# Side-chain swaps in a minibinder against barstar

Target, barstar (barnase inhibitor) from an unclassified Microbulbifer: MGLEPSLHGASLRLQMRTLVHNKSMSKFIVDCTNIKSEEEFWDKYLSSVDTVEGDLFGRNLDALWDALHAGGPGAPIEGTKLISVRNSDSLKSFREGLFYDHLKQISYDLRSDPGSLLSFRVL

Starting binder, 68 residues: QFQVLRKLPGVLRYYKAAEAGDFSPEVVRQLERFAEIARELLAEGHEDLRPQIEWHLKKIERILAEAA

Structure prediction before any mutation:
């Protein structure tokens, strides 16, 4: 969709939609379709989730746990209720399945935390 | 593996308490405990997690200074 007749018109309309969308955001989707490496997963996470201090995010599973349960670098913006990782079967080849298993463990551990209002689903 | 940062469970609750102005002895005590844990983790040389650990330590130190 890069062939708009007017850059000004398209940009203003996109800015308006982004502003309205941000006021109602409570969930984010991380679509893993065609992800071929762990680095691509971290790129997708950071581009899909509106994060705080994302430039300091460690891009590893321990850092993700920290972000989701303790609010460290890479945490979603305040008010986020759900992060859904979709098409996650593509992740099962990383570390002989351990990467996927650890994501599922994070999901379960977060659900078990009585102080957490954030859900992390691996679908 | 990712077990290193699990030594800081529940710290977000105390960050939220401090943000709301709650500097009760329990909140302060737990933040001091978490700061000690963070310093120990830094001394152990977890380089791939150093930015995360330093972020927590700096945040806790700022909160404790405000509480003093």
């Amino acid at each position: 969709m890069g062939l708009e007749p007017s850059l000004h018109g398209a940009s203003l309309r996109l800015q308006m939609r982004t502003l309205v969308h941000n006021k109602s955001m409570s969930k984010f989707i991380v679509d893993c379709t065609n992800i071929k490496s762990e680095e691509e997963f971290w790129d997708k996470y950071l581009s899909s989730v509106d994060t705080v201090e994302g430039d300091l995010f460690g891009r590893n599973l321990d850092a993700l746990w920290d972000a989701l349960h303790a609010g460290g670098p890479g945490a979603p913006i305040e008010g986020t209720k759900l992060i859904s990782v979709r098409n996650s079967d593509s992740l099962k080849s990383f570390r002989e399945g351990l990467f996927y298993d650890h994501l599922k463990q994070i999901s379960y551990d977060l659900r078990s935390d009585p102080g957490s209002l954030l859900s992390f689903r691996v679908l | 593996q990712f077990q290193v940062l699990r030594k800081l469970p529940g710290v977000l609750r105390y960050y939220k308490a401090a943000e709301a102005g709650d500097f009760s002895p329990e909140v302060v005590r737990q933040l001091e405990r978490f700061a000690e844990i963070a310093r120990e983790l830094l001394a152990e040389g977890h380089e791939d997690l150093r930015p995360q650990i330093e972020w927590h330590l700096k945040k806790i130190e700022r909160i404790l200074a405000e509480a003093a």

The target's site centers on a helical stretch bearing Asp62, Trp65, Asp66, His69 and Ala70. Loops supply Asn60 and Gly71 to Pro73, and another helix adds His102 and Asp109.

All structures and binding outcomes here are computed, and none has been tested experimentally. Each variant is built on and compared with the baseline, the best design so far. The starting binder has no reliable placement on the target.

## Pro9Lys + Leu12Arg

This variant's predicted binding outperforms the baseline. The binder now finds a position, with its loop residue Lys9 grazing target His69 and Arg12, in its second helix, resting against target Ala70. Added positive charge may suit this acidic site, though the swaps cannot be credited separately. Both carry forward.

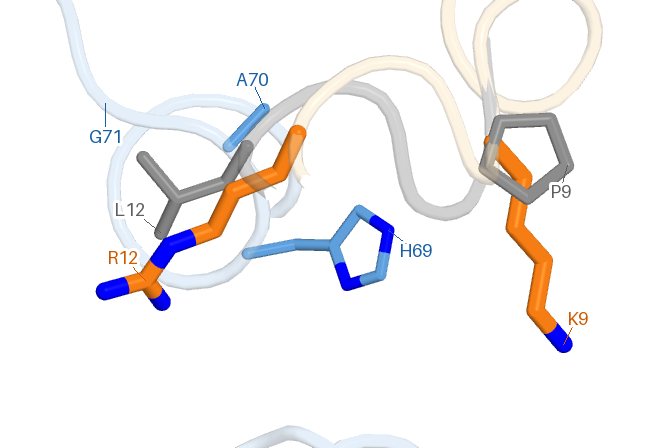
Pro9Lys and Leu12Arg near target His69, Ala70 and Gly71, with old side chains gray, new ones orange and target residues blue. Dashes in these pictures mark polar contacts in a single prediction; the text counts only contacts that most of the models share.

## Leu5Phe + Arg33Glu + Pro51Gly

Against the target, this set is a predicted improvement on the baseline. In the binder's first helix, Phe5 lies against target Asp62 and Asp66 as leucine did, but without the backbone hydrogen bond to Asp62. Gly51, in the fourth helix, only brushes target Leu56, where proline packed, and Pro73. Position 33, in the third helix, stays clear of the target.

Binder Phe2 gains packing on target Trp65 and Ile106, while binder Val4 loses its bond to Asp62 and Arg6 leaves Trp65 and Asp109. The new aromatic packing may outweigh these losses. All three swaps stay.

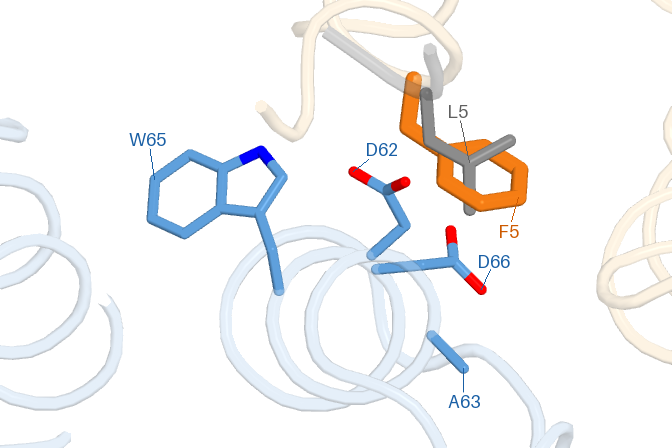
Leu5Phe beside target Asp62, Ala63, Trp65 and Asp66.

## Leu8Met

With Leu8Met, the baseline is expected to be outperformed. This first-helix position goes from no lasting contact to a light touch on target His69. Binder Phe2 reaches target His102 and Val4 regains its backbone bond to Asp62, while binder Arg12 and Asp48 lose hydrogen bonds to His69 and Asn60, respectively. Flexible methionine may help indirectly by letting the helix settle. It is kept.

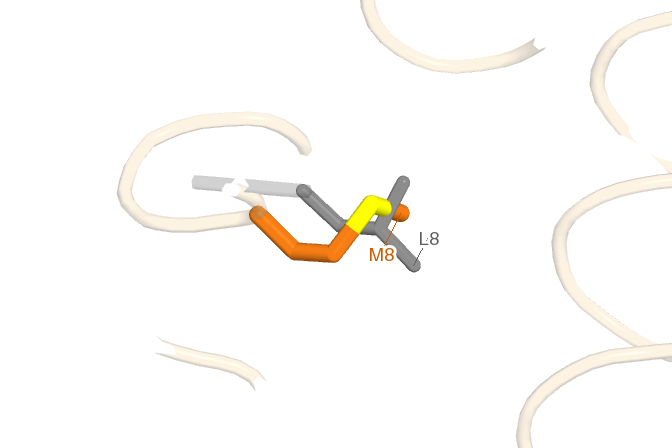
Leu8Met, with no target residue near enough to draw.

## Gly51Phe

The Gly51Phe variant's modeled binding underperforms the baseline. The ring packs on target Leu56, which glycine only skimmed, but neighboring binder Gln52 loses its packing on target Phe57. The bulk may displace a more useful neighbor, so Gly51 stays.

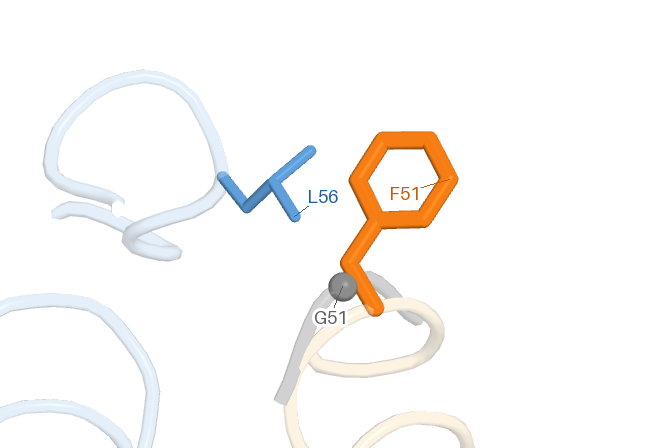
Gly51Phe beside target Leu56.

## Tyr15Phe

Tyr15Phe is a large predicted regression from the baseline. Either ring, in the binder's second helix, just grazes target Ala70, and binder Asp48 even regains its backbone bond to target Asn60. The contacts do not explain why removing the hydroxyl costs so much. Tyr15 stays.

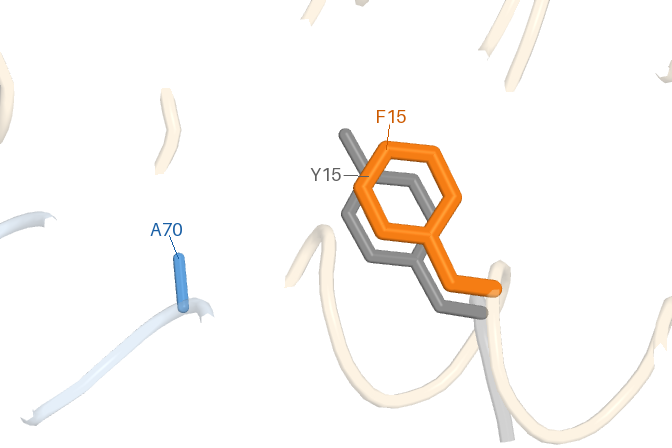
Tyr15Phe beside target Ala70.

## Gln1Glu + Arg12Asn + Leu49Pro

If these swaps go ahead, the baseline is predicted to be by far the better binder. The variant has no dependable placement. In the baseline, binder Gln1 makes no lasting contact, Arg12 rests on target Ala70, and the loop residue Leu49 covers target Asp62 and Ala63. Proline could distort that loop, and the shift toward negative charge may also hurt. None is kept.

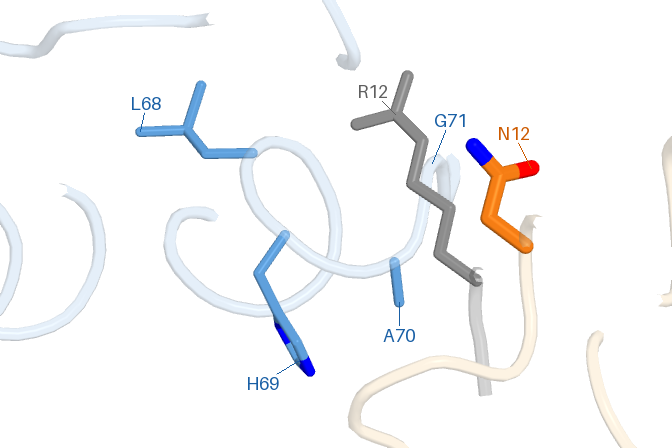
Arg12Asn near target Leu68, His69, Ala70 and Gly71.

## Phe2Trp + Lys9Glu

This pair's computed binding falls below the baseline. Near the binder's N-terminus, Trp2 keeps phenylalanine's contacts with target Asp62, His102 and Ile106 but misses Leu61 and Trp65. Glu9 gives up lysine's packing on target His69. Binder Val4 leaves Asp62 and Lys16 loses its salt bridge to target Glu78, although binder Arg12 and Asp48 recover their hydrogen bonds. Either the larger ring or the reversed charge could be responsible, and both are dropped.

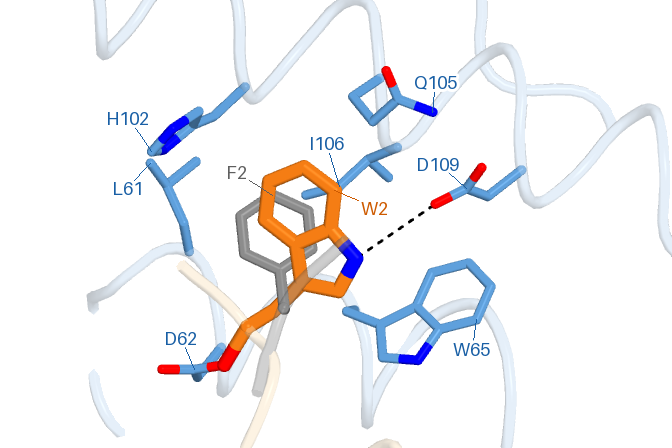
Phe2Trp among target Leu61, Asp62, Trp65, His102, Ile106 and Asp109.

## Gly10Tyr + Tyr15Glu + Leu49Ala

This set marks a steep predicted regression, with no reliable docking position. It alters binder Gly10, a loop residue whose backbone bonds to target His69, along with Tyr15 near target Ala70 and Leu49 over Asp62 and Ala63. Tyrosine may strain the glycine turn, and alanine offers less packing surface, but no cause is isolated. The baseline stands.

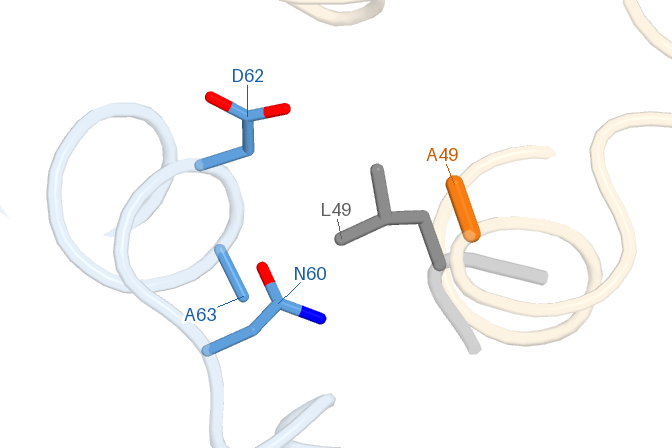
Leu49Ala near target Asn60, Asp62 and Ala63.

## Val4Thr + Phe5Met + Val28Ile

With these swaps, the baseline is outperformed in the predictions. Binder Thr4 keeps valine's backbone bond to target Asp62 but not its packing. Met5 retains phenylalanine's packing on Asp62 and Asp66, adds target Trp65 and restores a backbone bond to Asp62. Position 28, in the third helix, remains off the interface.

Binder Arg6 returns to Trp65 and its salt bridge with target Asp109, and Asp48 again bonds to target Asn60. The binder's Phe2, Lys16 and Gln52 lose contacts with target Trp65, Glu78 and Phe57, respectively. A flexible side chain at position 5 plausibly seats the helix better, though it is not tested alone. All three carry forward.

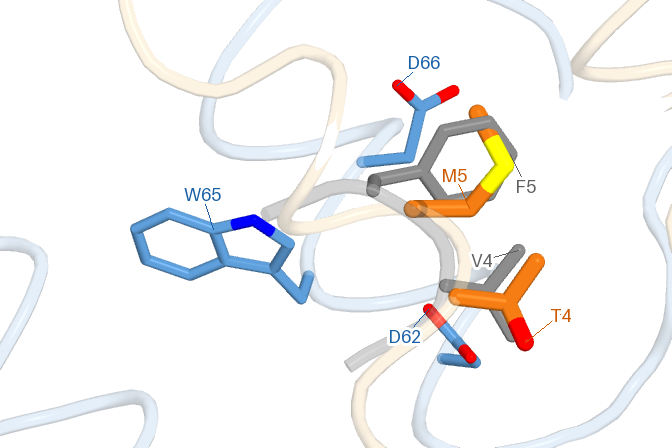
Phe5Met and Val4Thr beside target Asp62, Trp65 and Asp66.

## Arg12Pro + Trp55His

This variant's predicted binding roughly parallels the baseline. Binder Pro12 keeps the contact with target Ala70 and adds His69. In the fourth helix, His55 still covers target Gly72 and Pro73 but lacks tryptophan's reach to Gly71. Binder Phe2 picks up target Asp62. The smaller ring may suffice, or gains may offset losses. Neither swap is adopted.

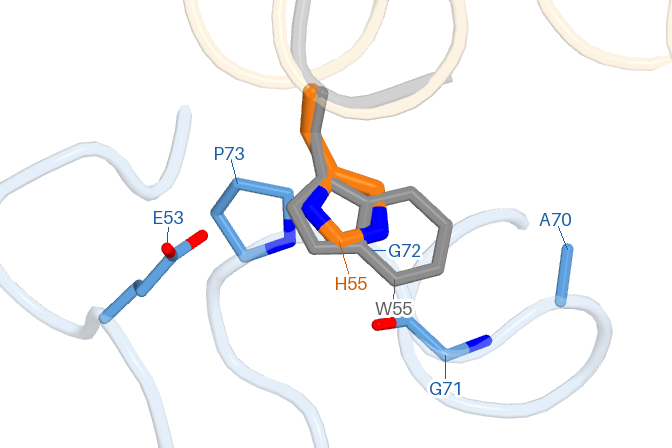
Trp55His near target Glu53, Ala70, Gly71, Gly72 and Pro73.

## Arg6Ile + Arg12Glu + Asp48Lys

Here the prediction is essentially no change from the baseline. Binder Ile6 still packs on target Trp65 but cannot form the Asp109 salt bridge. Glu12 stays on target Ala70 while approaching the like-charged Asp113. Lys48 preserves the loop's bond to target Asn60, consistent with that bond using the backbone.

Binder Lys16 gains a bond to target Gly115's backbone, whereas binder Phe2 loses target Leu61, and Gly10 and Gln52 lose bonds to His69 and Asp66. Neither arginine appears indispensable in this combination. The baseline is retained.

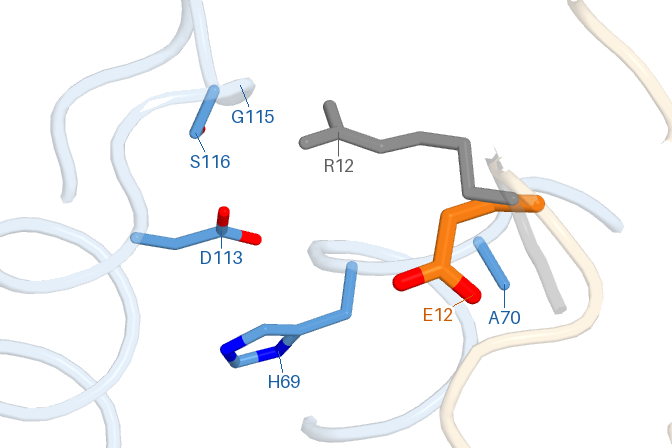
Arg12Glu near target His69, Ala70, Asp113, Gly115 and Ser116.

## Arg12Tyr + Gly51Glu

If this pair goes ahead, the baseline is expected to be much the better binder. The variant finds no convincing placement. Binder position 12 has accepted quite different residues against target Ala70, though tyrosine may be too bulky. Glu51 would bring size and charge toward nonpolar target Leu56 and Pro73. Either could explain the result, and both are dropped.

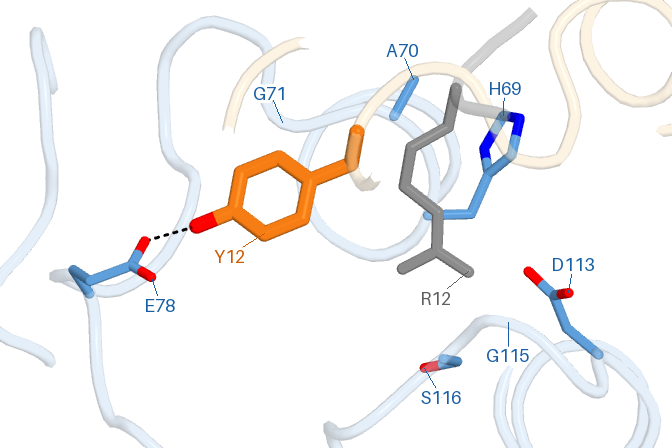
Arg12Tyr near target His69, Ala70, Gly71, Glu78 and Asp113.

## Gln52Trp

The Gln52Trp variant's modeled binding falls far short of the baseline, and its position becomes uncertain. From the binder's fourth helix, Gln52 hydrogen-bonds to target Asp66 and the backbones of Gly58 and Pro73, while packing on Ala63 and Pro73. A bulky indole probably cannot fit there or reproduce the amide's bonds. Gln52 stays.

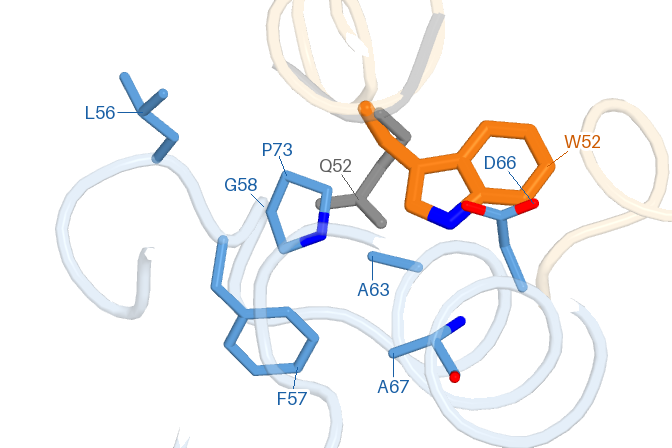
Gln52Trp laid onto the baseline's pose, near target Phe57, Gly58, Ala63, Asp66 and Pro73.

## Met5Arg + Asp48Ser + Leu49Tyr

This set is a major predicted regression, leaving no trustworthy binding position. In the baseline, binder Met5 sits against target Asp62, Trp65 and Asp66, Asp48 bonds to Asn60, and Leu49 covers Asp62 and Ala63. Arginine might seem suited to the aspartates, but it or Tyr49 may crowd this closely packed patch. None is kept.

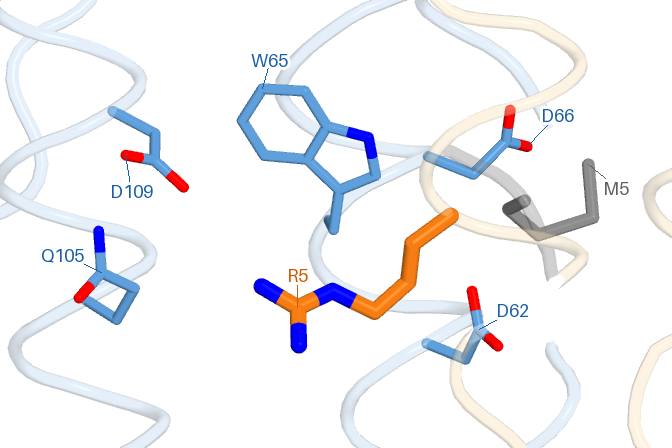
Met5Arg laid onto the baseline's pose, near target Asp62, Trp65, Asp66 and Asp109.

## Gln1Arg + Gln52Lys

With these swaps, the baseline is predicted to remain far ahead, and the variant has no settled placement. Binder Gln1 only brushes target Asp62, making the loss of Gln52's network the likelier cause. Lysine could pair with target Asp66, but it cannot both donate and accept hydrogen bonds as an amide does. Both are dropped.

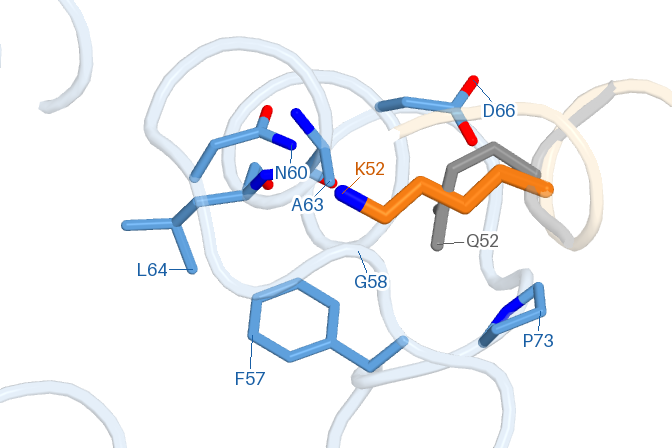
Gln52Lys laid onto the baseline's pose, near target Gly58, Asn60, Ala63, Asp66 and Pro73.

## Met5Tyr

The Met5Tyr variant's predicted binding greatly underperforms the baseline. Binder Tyr5 packs on and hydrogen-bonds to target Asp66, but loses methionine's contacts with Asp62 and Trp65. Binder Thr4, Arg6 and Gly10 also lose contacts with Asp62, Trp65 and His69, respectively. Since phenylalanine served in an earlier baseline, the hydroxyl may be what shifts the helix, more than the ring alone. Met5 stays.

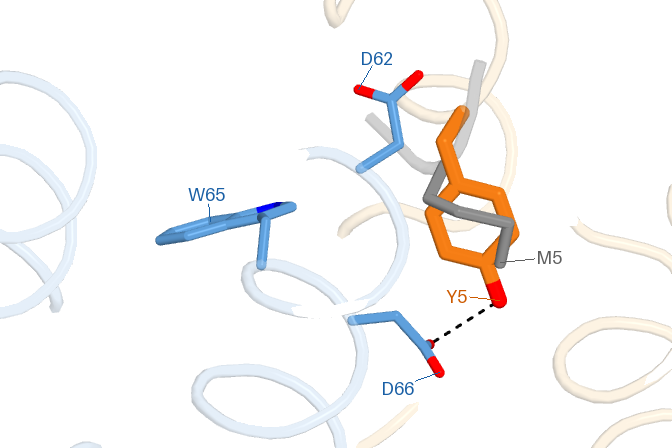
Met5Tyr beside target Asp62, Trp65 and Asp66.

## What this target wants from a binder

The best design carries Val4Thr + Leu5Met + Leu8Met + Pro9Lys + Leu12Arg + Val28Ile + Arg33Glu + Pro51Gly. Its interface is modeled with confidence, and its predicted binding is far better than the start's.

Final sequence: QFQTMRKMKGVRRYYKAAEAGDFSPEVIRQLEEFAEIARELLAEGHEDLRGQIEWHLKKIERILAEAA

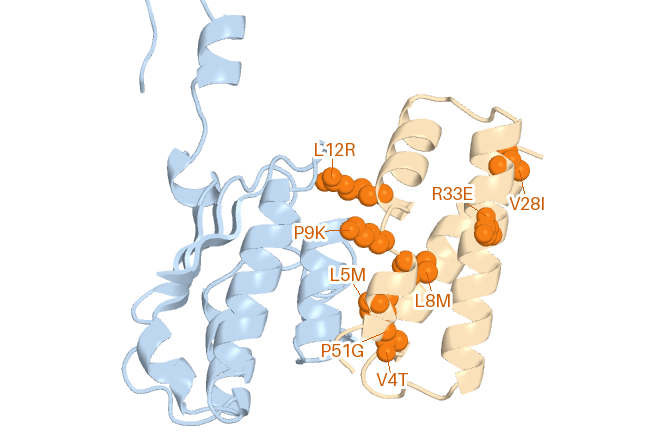
The final complex, with the target pale blue, the binder pale orange and changed side chains as orange spheres.

The predictions favor a first helix whose backbone at positions 4 and 5 bonds to target Asp62, with flexible, nonpolar Met5 against Asp62, Trp65 and Asp66. Around it, binder Phe2 packs on target Leu61 and His102, Arg6 and Lys9 lie against Trp65, and Gly10 bonds to His69. Met8 helps, probably indirectly.

The interface's other half favors an amide at binder position 52, linking target Gly58, Asp66 and Pro73. Binder His56 also bonds to Asp66, Leu49 covers Asp62 and Ala63, and a ring at 55 lies over Gly72 and Pro73. Every variant replacing Leu49 fares much worse in the models, though always with other swaps present.

Binder positions 6, 12 and 48 appear more tolerant, even of charge changes. The predictions favor keeping Tyr15 and a small residue at 51, and avoiding tyrosine at 5 or any replacement tried for Gln52.